# Antibody variants against a bacterial DUF2283 domain-containing protein

The target was a bacterial DUF2283 domain-containing protein: MTPTVKYRSEDNAAYIRLSQQKIVDSAEVAPDVVFDYDAEGRIVGIELLDARRQLSPELLVEAA

The starting antibody Fv, numbered sequentially along each chain, was: VH: EVQLVQSGAEVKKPGESLKISCKGSGYDFNKYRIGWVRQMPGKGLEWMGIIGPLGNYIRYSPSFQGQVTISADKSITTAYLQWSSLKASDTAMYYCARLWYDDDFLAFDLWGQGTLVTVSS VL: DIVMTQTPLSSPVTLGQPASISCRSSQSLLHIGGPTNLSWLQQRPGQPPRLLIYEVSNRFSGVPDRFSGSGAGTDFTLKISRVEAEDVGVYYCMQSFRSPRTFGGGTKVEIK

Co-folded model of the target and the binder:
Amino acid sequence: MTPTVKYRSEDNAAYIRLSQQKIVDSAEVAPDVVFDYDAEGRIVGIELLDARRQLSPELLVEAA
Amino acid sequence: EVQLVQSGAEVKKPGESLKISCKGSGYDFNKYRIGWVRQMPGKGLEWMGIIGPLGNYIRYSPSFQGQVTISADKSITTAYLQWSSLKASDTAMYYCARLWYDDDFLAFDLWGQGTLVTVSS
Amino acid sequence: DIVMTQTPLSSPVTLGQPASISCRSSQSLLHIGGPTNLSWLQQRPGQPPRLLIYEVSNRFSGVPDRFSGSGAGTDFTLKISRVEAEDVGVYYCMQSFRSPRTFGGGTKVEIK
């Protein structure tokens, strides 16, 4: 699948989805950066908390 | 019958090694992770860690990292919890649990009966 | 680690009356990639834990409809609408949202 980015302004959070697999596990790998994993330990997506600090305004407008 | 059957109660002395087991049956063991939980006498539940059934993915709670070893043998559908040197503070009930999932569900739906480990001082 | 705080510690209840158990997390369990992975477990005296509620509000198969879960964010509740003798035990909330998984401290439900 093609990666997608979705921004939720009400939560100031963005999600980069890399697969359609079920999320079985999640870990914060750096402050405000969370990896979601499938059953085999592969990355399903990346949660970006405090997204306005971490992503360009152009991307946030496009991902909304 | 879908079940997790744990090895029997153990009475040990400090410094001894121990390996307890959790055998899954009645389901495809190779699809689901097994977690381990400690319950000290009269206390609540503590998460210890989780293992993929093929033994290729293990994640420990920081409190237990380096204190125990979690492993699995897919050929006999069994997960293990082991200590190289037991302490009196390891006296507790130990449970295994299966992490089951599908499109609509993710939870620890199946629990073993528990293995009581007593480490005499 | 996410700290899960349960109240009350003990809930003595008259048979047939409701019970309500609160679970509060030290950080939001909102999962923008999926559902909130908050579970409730029951441990009857001398028995292993068993699953009651998964993903905040869904009853597991075979769990009576007198059990219900609700909540969002940091505040979650388990309710027993009419406590029966078989409901005596300790109830735990559990988050599987972030490693490491953590449990609440437990709430003992007993008949007074």

All structures and binding outcomes here were predicted by computer, and none was measured.

Variant 1. We begin with heavy-chain L106K in CDR-H3, where the leucine rested against the target's V24. Predicted binding was far weaker than for the starting design. The complex could not be modelled reliably, but a charge probably sat poorly beside the nonpolar valine.

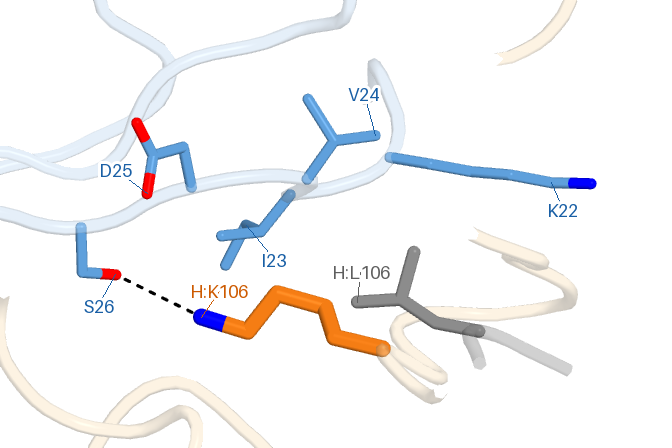
Heavy-chain L106K near target residues K22 to S26, with the old side chain gray, the new one orange and the target's residues blue. Only one of the repeated predictions is pictured each time, with dashes for its possible hydrogen bonds; the text counts only contacts that most of the models share.

Variant 2. In the same loop, heavy-chain D102W replaced an aspartate whose backbone hydrogen-bonded to the target's K22. The predicted effect was negative, and no dependable binding geometry emerged. An acid may suit the neighborhood of that lysine better than a bulky ring does.

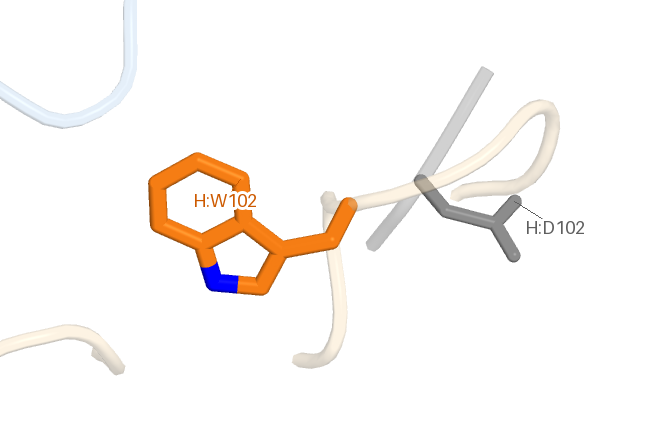
Heavy-chain D102W, with no target residue near enough to be drawn.

Variant 3. Heavy-chain R59W, in CDR-H2, removed an arginine that formed a salt bridge with the target's D25. Predicted binding was essentially unchanged, so the starting design stayed. The tryptophan lay against the target's D25, A27 and Y37, while heavy-chain Y57 traded its hydrogen bond to D25 for one to the target's E40 backbone. New packing may have roughly offset the lost polar contacts.

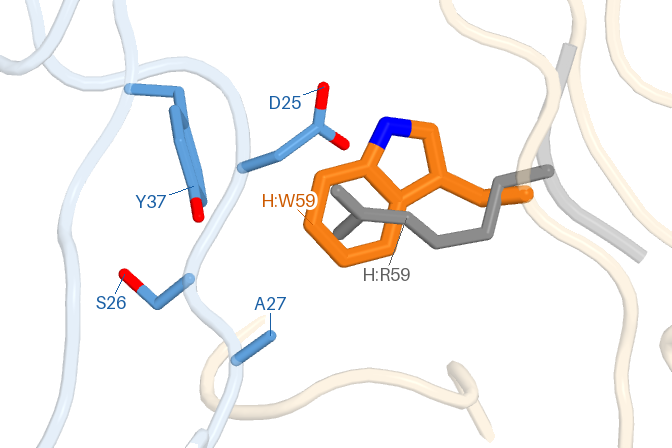
Heavy-chain R59W with the target's D25, S26, A27 and Y37.

Variant 4. Heavy-chain L106G took away the side chain that touched the target's V24. Predicted affinity decreased sharply. With no trustworthy model of the complex, we can only infer a cause: glycine's flexibility may have unsettled CDR-H3.

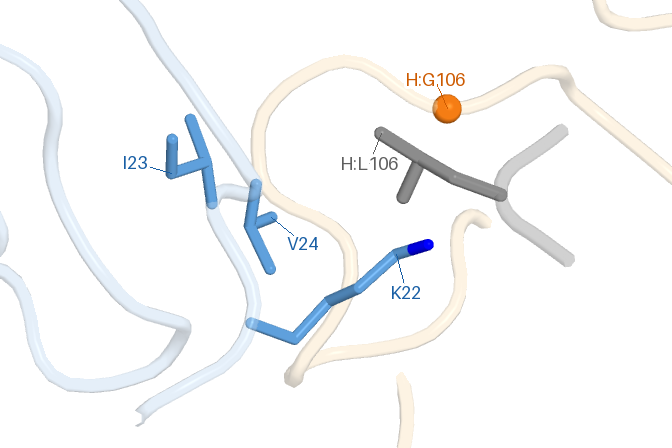
Heavy-chain L106G, overlaid on the earlier design's pose, with the target's K22, I23 and V24.

Variant 5. Light-chain H31V changed a CDR-L1 histidine that touched the target's I23 and hydrogen-bonded to its D36 and E47. This was a much poorer predicted binder, and its placement on the target was uncertain. Valine's side chain cannot donate hydrogen bonds, so both acids probably lost a partner.

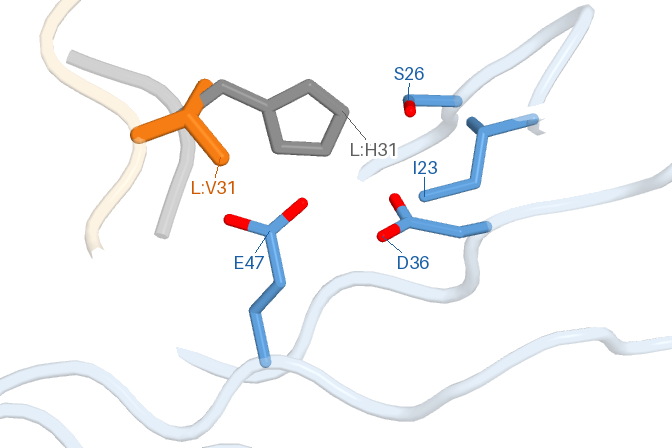
Light-chain H31V, overlaid on the earlier design's pose, with the target's I23, S26, D36 and E47.

Variant 6. Light-chain P35F, also in CDR-L1, replaced a proline that had no consistent contact with the target. Predicted binding was greatly improved, and this became the best design so far. The phenylalanine settled against the target's I23, while light-chain H31 shifted its packing from I23 to the target's Y15 and E47. Covering the isoleucine with a large nonpolar ring likely outweighed the loss of a hydrogen bond from the light-chain G33 backbone to the target's R17.

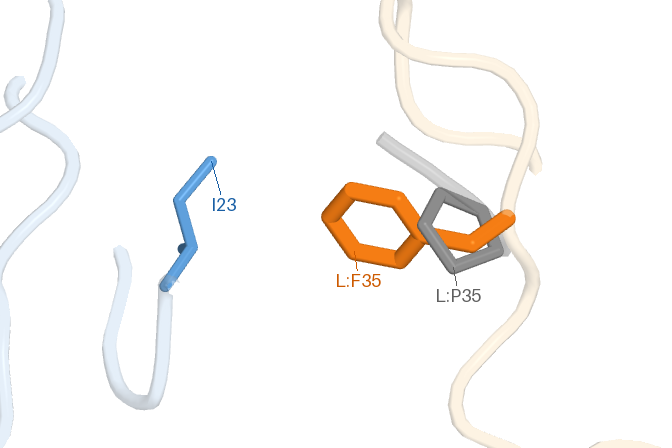
Light-chain P35F with the target's I23.

Variant 7. On that background came heavy-chain R33L in CDR-H1. The arginine touched the target's V24 and A39, formed a salt bridge with its D25, and hydrogen-bonded to its backbone at D38 and A39. Predicted affinity increased, and the edit was carried forward. Leucine kept only the V24 and A39 contacts, while heavy-chain Y57 gained packing against the target's D25 and Y37, and heavy-chain R59 against its A27. Arginine's polar bonds may not have repaid the cost of burying a charge, especially as two other arginines already paired with D25.

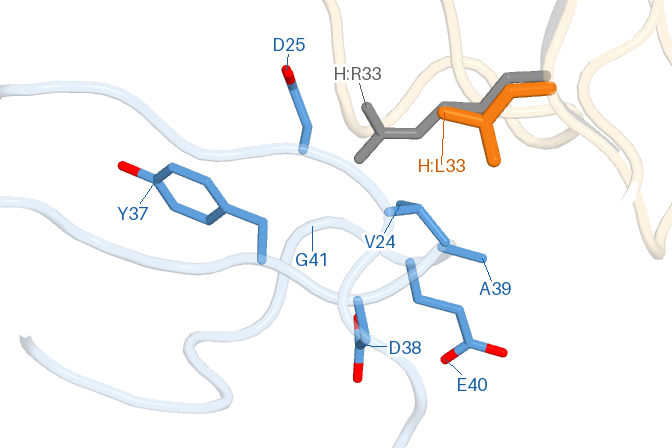
Heavy-chain R33L with the target's V24, D25 and Y37 to G41.

Variant 8. Heavy-chain F105W enlarged a CDR-H3 ring that only grazed the target's K22. The predicted effect was about neutral, and the edit was not kept. Tryptophan likewise just brushed K22, although heavy-chain L99 gained contact with the target's V24. The position seemed too peripheral for a larger ring to help.

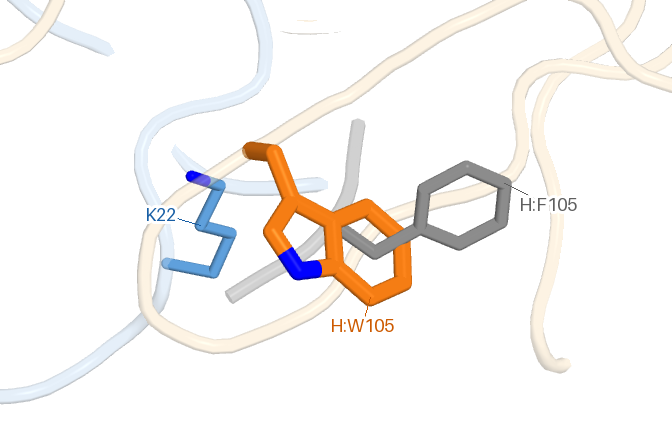
Heavy-chain F105W with the target's K22.

Variant 9. Light-chain R101P replaced a CDR-L3 arginine that hydrogen-bonded to the target's V24 backbone and formed a salt bridge with its D25. Predicted binding was weaker than for the best design so far. Proline made no lasting contact with the target, and losing both polar links was the likely cause.

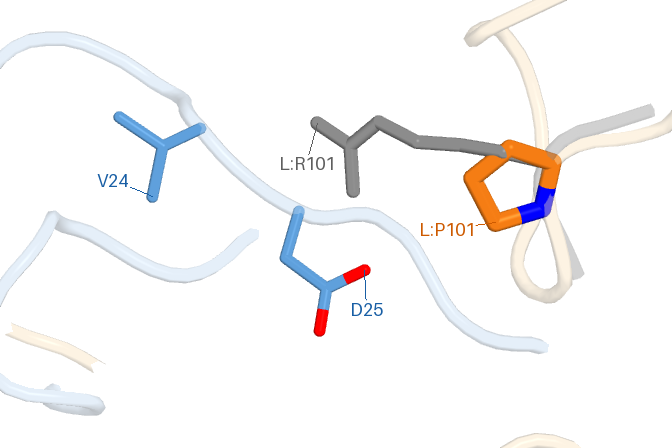
Light-chain R101P with the target's V24 and D25.

Variant 10. Nearby, light-chain R98N shortened a side chain that lay along the target's S26 and V34 and formed a salt bridge with its E47. The predicted effect was strongly negative. Asparagine hardly reached S26 and V34, and the salt bridge disappeared, as did a hydrogen bond from the heavy-chain D103 backbone to the target's K22. Both length and positive charge probably mattered here.

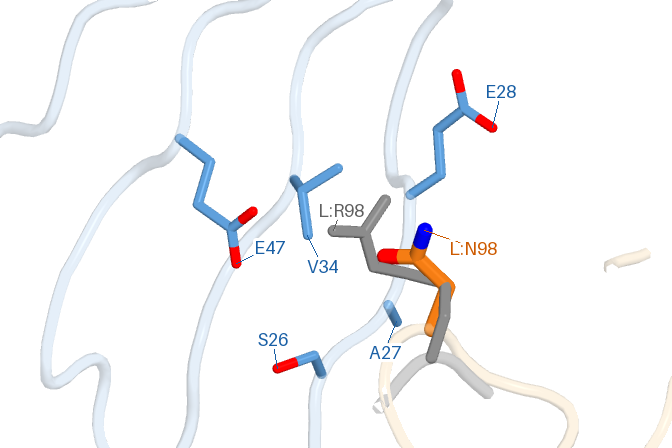
Light-chain R98N with the target's S26, A27, E28, V34 and E47.

Variant 11. Heavy-chain L106A trimmed the leucine against the target's V24 to a methyl group. Predicted binding stayed about the same, and leucine was retained. Alanine had no stable target contact, but heavy-chain L99 now packed against V24, perhaps compensating. This suggested that lysine's charge and glycine's flexibility had cost more than the missing leucine, although those variants were made from the starting design.

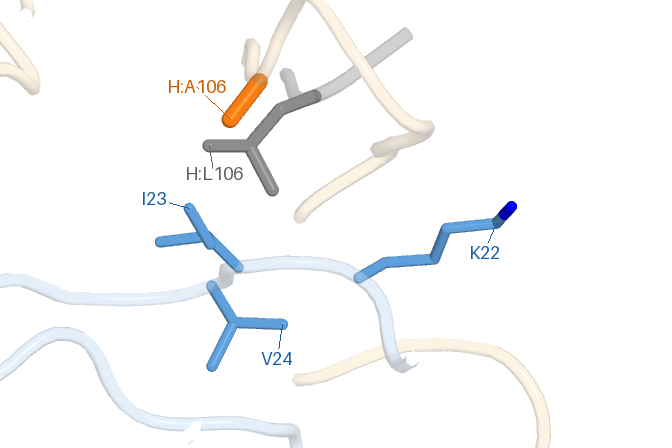
Heavy-chain L106A with the target's K22, I23 and V24.

Variant 12. Light-chain H31L replaced the histidine that now rested on the target's Y15 and still hydrogen-bonded to its D36 and E47. Predicted binding was reduced. Leucine made only a glancing contact with the target's R8. As with valine, a nonpolar side chain apparently could not serve the two acids.

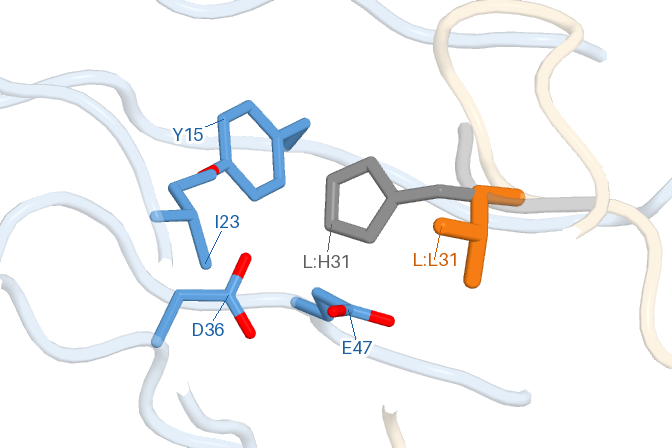
Light-chain H31L with the target's Y15, I23, D36 and E47.

Variant 13. Heavy-chain L99H altered a CDR-H3 leucine in marginal contact with the target's V24. Predicted affinity decreased steeply. Histidine touched V24 just as lightly, while heavy-chain Y101 lost its packing on the target's A39 and heavy-chain D102 its backbone hydrogen bond to the target's K22. These shifts hardly explained so large a drop; perhaps a polar ring disturbed the loop's own packing.

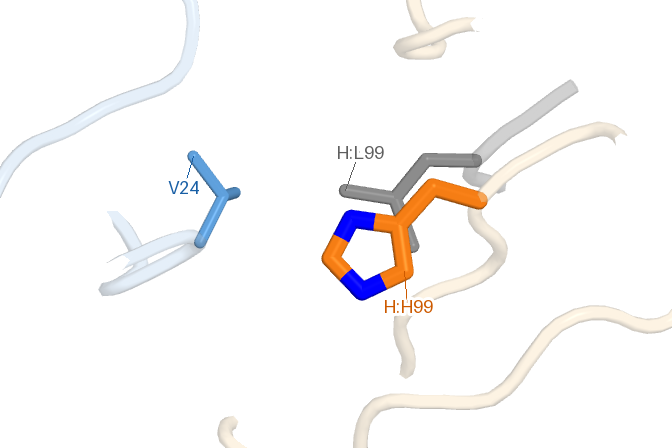
Heavy-chain L99H with the target's V24.

Variant 14. Light-chain R101Y put an aromatic ring in place of the arginine that held the target's V24 backbone and D25 side chain. The result was a far poorer predicted binder. Tyrosine kept the hydrogen bond to V24 but lost the salt bridge, and a new hydrogen bond from light-chain S99 to D25 did not make up the difference. Together with proline, this pointed to a need for positive charge, with the ring's bulk possibly adding a penalty.

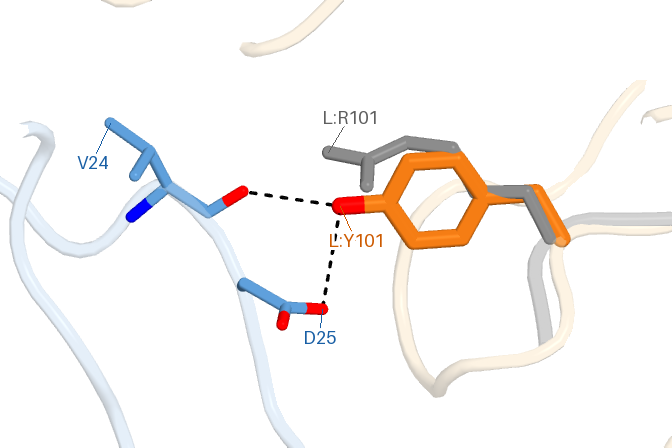
Light-chain R101Y with the target's V24 and D25.

Variant 15. Light-chain G33L added a side chain in CDR-L1, where the glycine no longer made regular contact with the target. Predicted binding was stronger, and the edit was kept. The leucine lay against the target's Y15, probably burying more of that ring alongside light-chain H31 and I32.

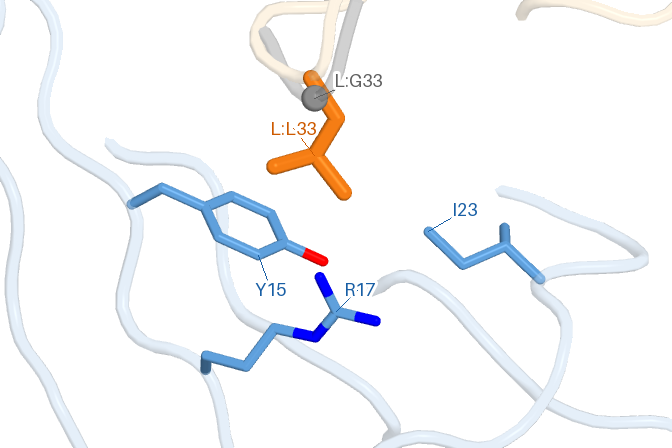
Light-chain G33L with the target's Y15, R17 and I23.

The best design overall combined heavy-chain R33L with light-chain G33L/P35F. It was a far better predicted binder than the start, with a confidently modelled interface. Its sequence was: VH: EVQLVQSGAEVKKPGESLKISCKGSGYDFNKYLIGWVRQMPGKGLEWMGIIGPLGNYIRYSPSFQGQVTISADKSITTAYLQWSSLKASDTAMYYCARLWYDDDFLAFDLWGQGTLVTVSS VL: DIVMTQTPLSSPVTLGQPASISCRSSQSLLHILGFTNLSWLQQRPGQPPRLLIYEVSNRFSGVPDRFSGSGAGTDFTLKISRVEAEDVGVYYCMQSFRSPRTFGGGTKVEIK

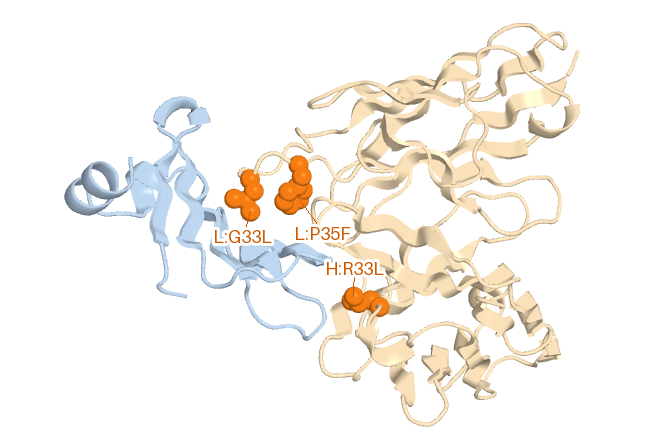
The whole final complex, with the target pale blue, the binder pale orange, and the side chains of heavy-chain R33L and light-chain G33L/P35F as orange spheres.

So what did this target want from a binder? The predictions favored nonpolar side chains over its hydrophobic patches: phenylalanine at light-chain 35 on the target's I23, leucine at light-chain 33 on its Y15, and leucine at heavy-chain 33 on its V24 and A39. They also favored keeping particular partners for the target's acids: light-chain H31 hydrogen-bonding to D36 and E47, and the long, positive light-chain R98 and R101 pairing with E47 and D25, respectively. Salt bridges were not all equal, since those from heavy-chain 33 and 59 could be given up for packing.

The predictions disfavored nonpolar replacements at light-chain 31 and uncharged ones at light-chain 98 and 101. In CDR-H3, they favored leucine at heavy-chain 99 and leucine or alanine at heavy-chain 106, and argued against histidine at 99, tryptophan at 102, and lysine or glycine at 106.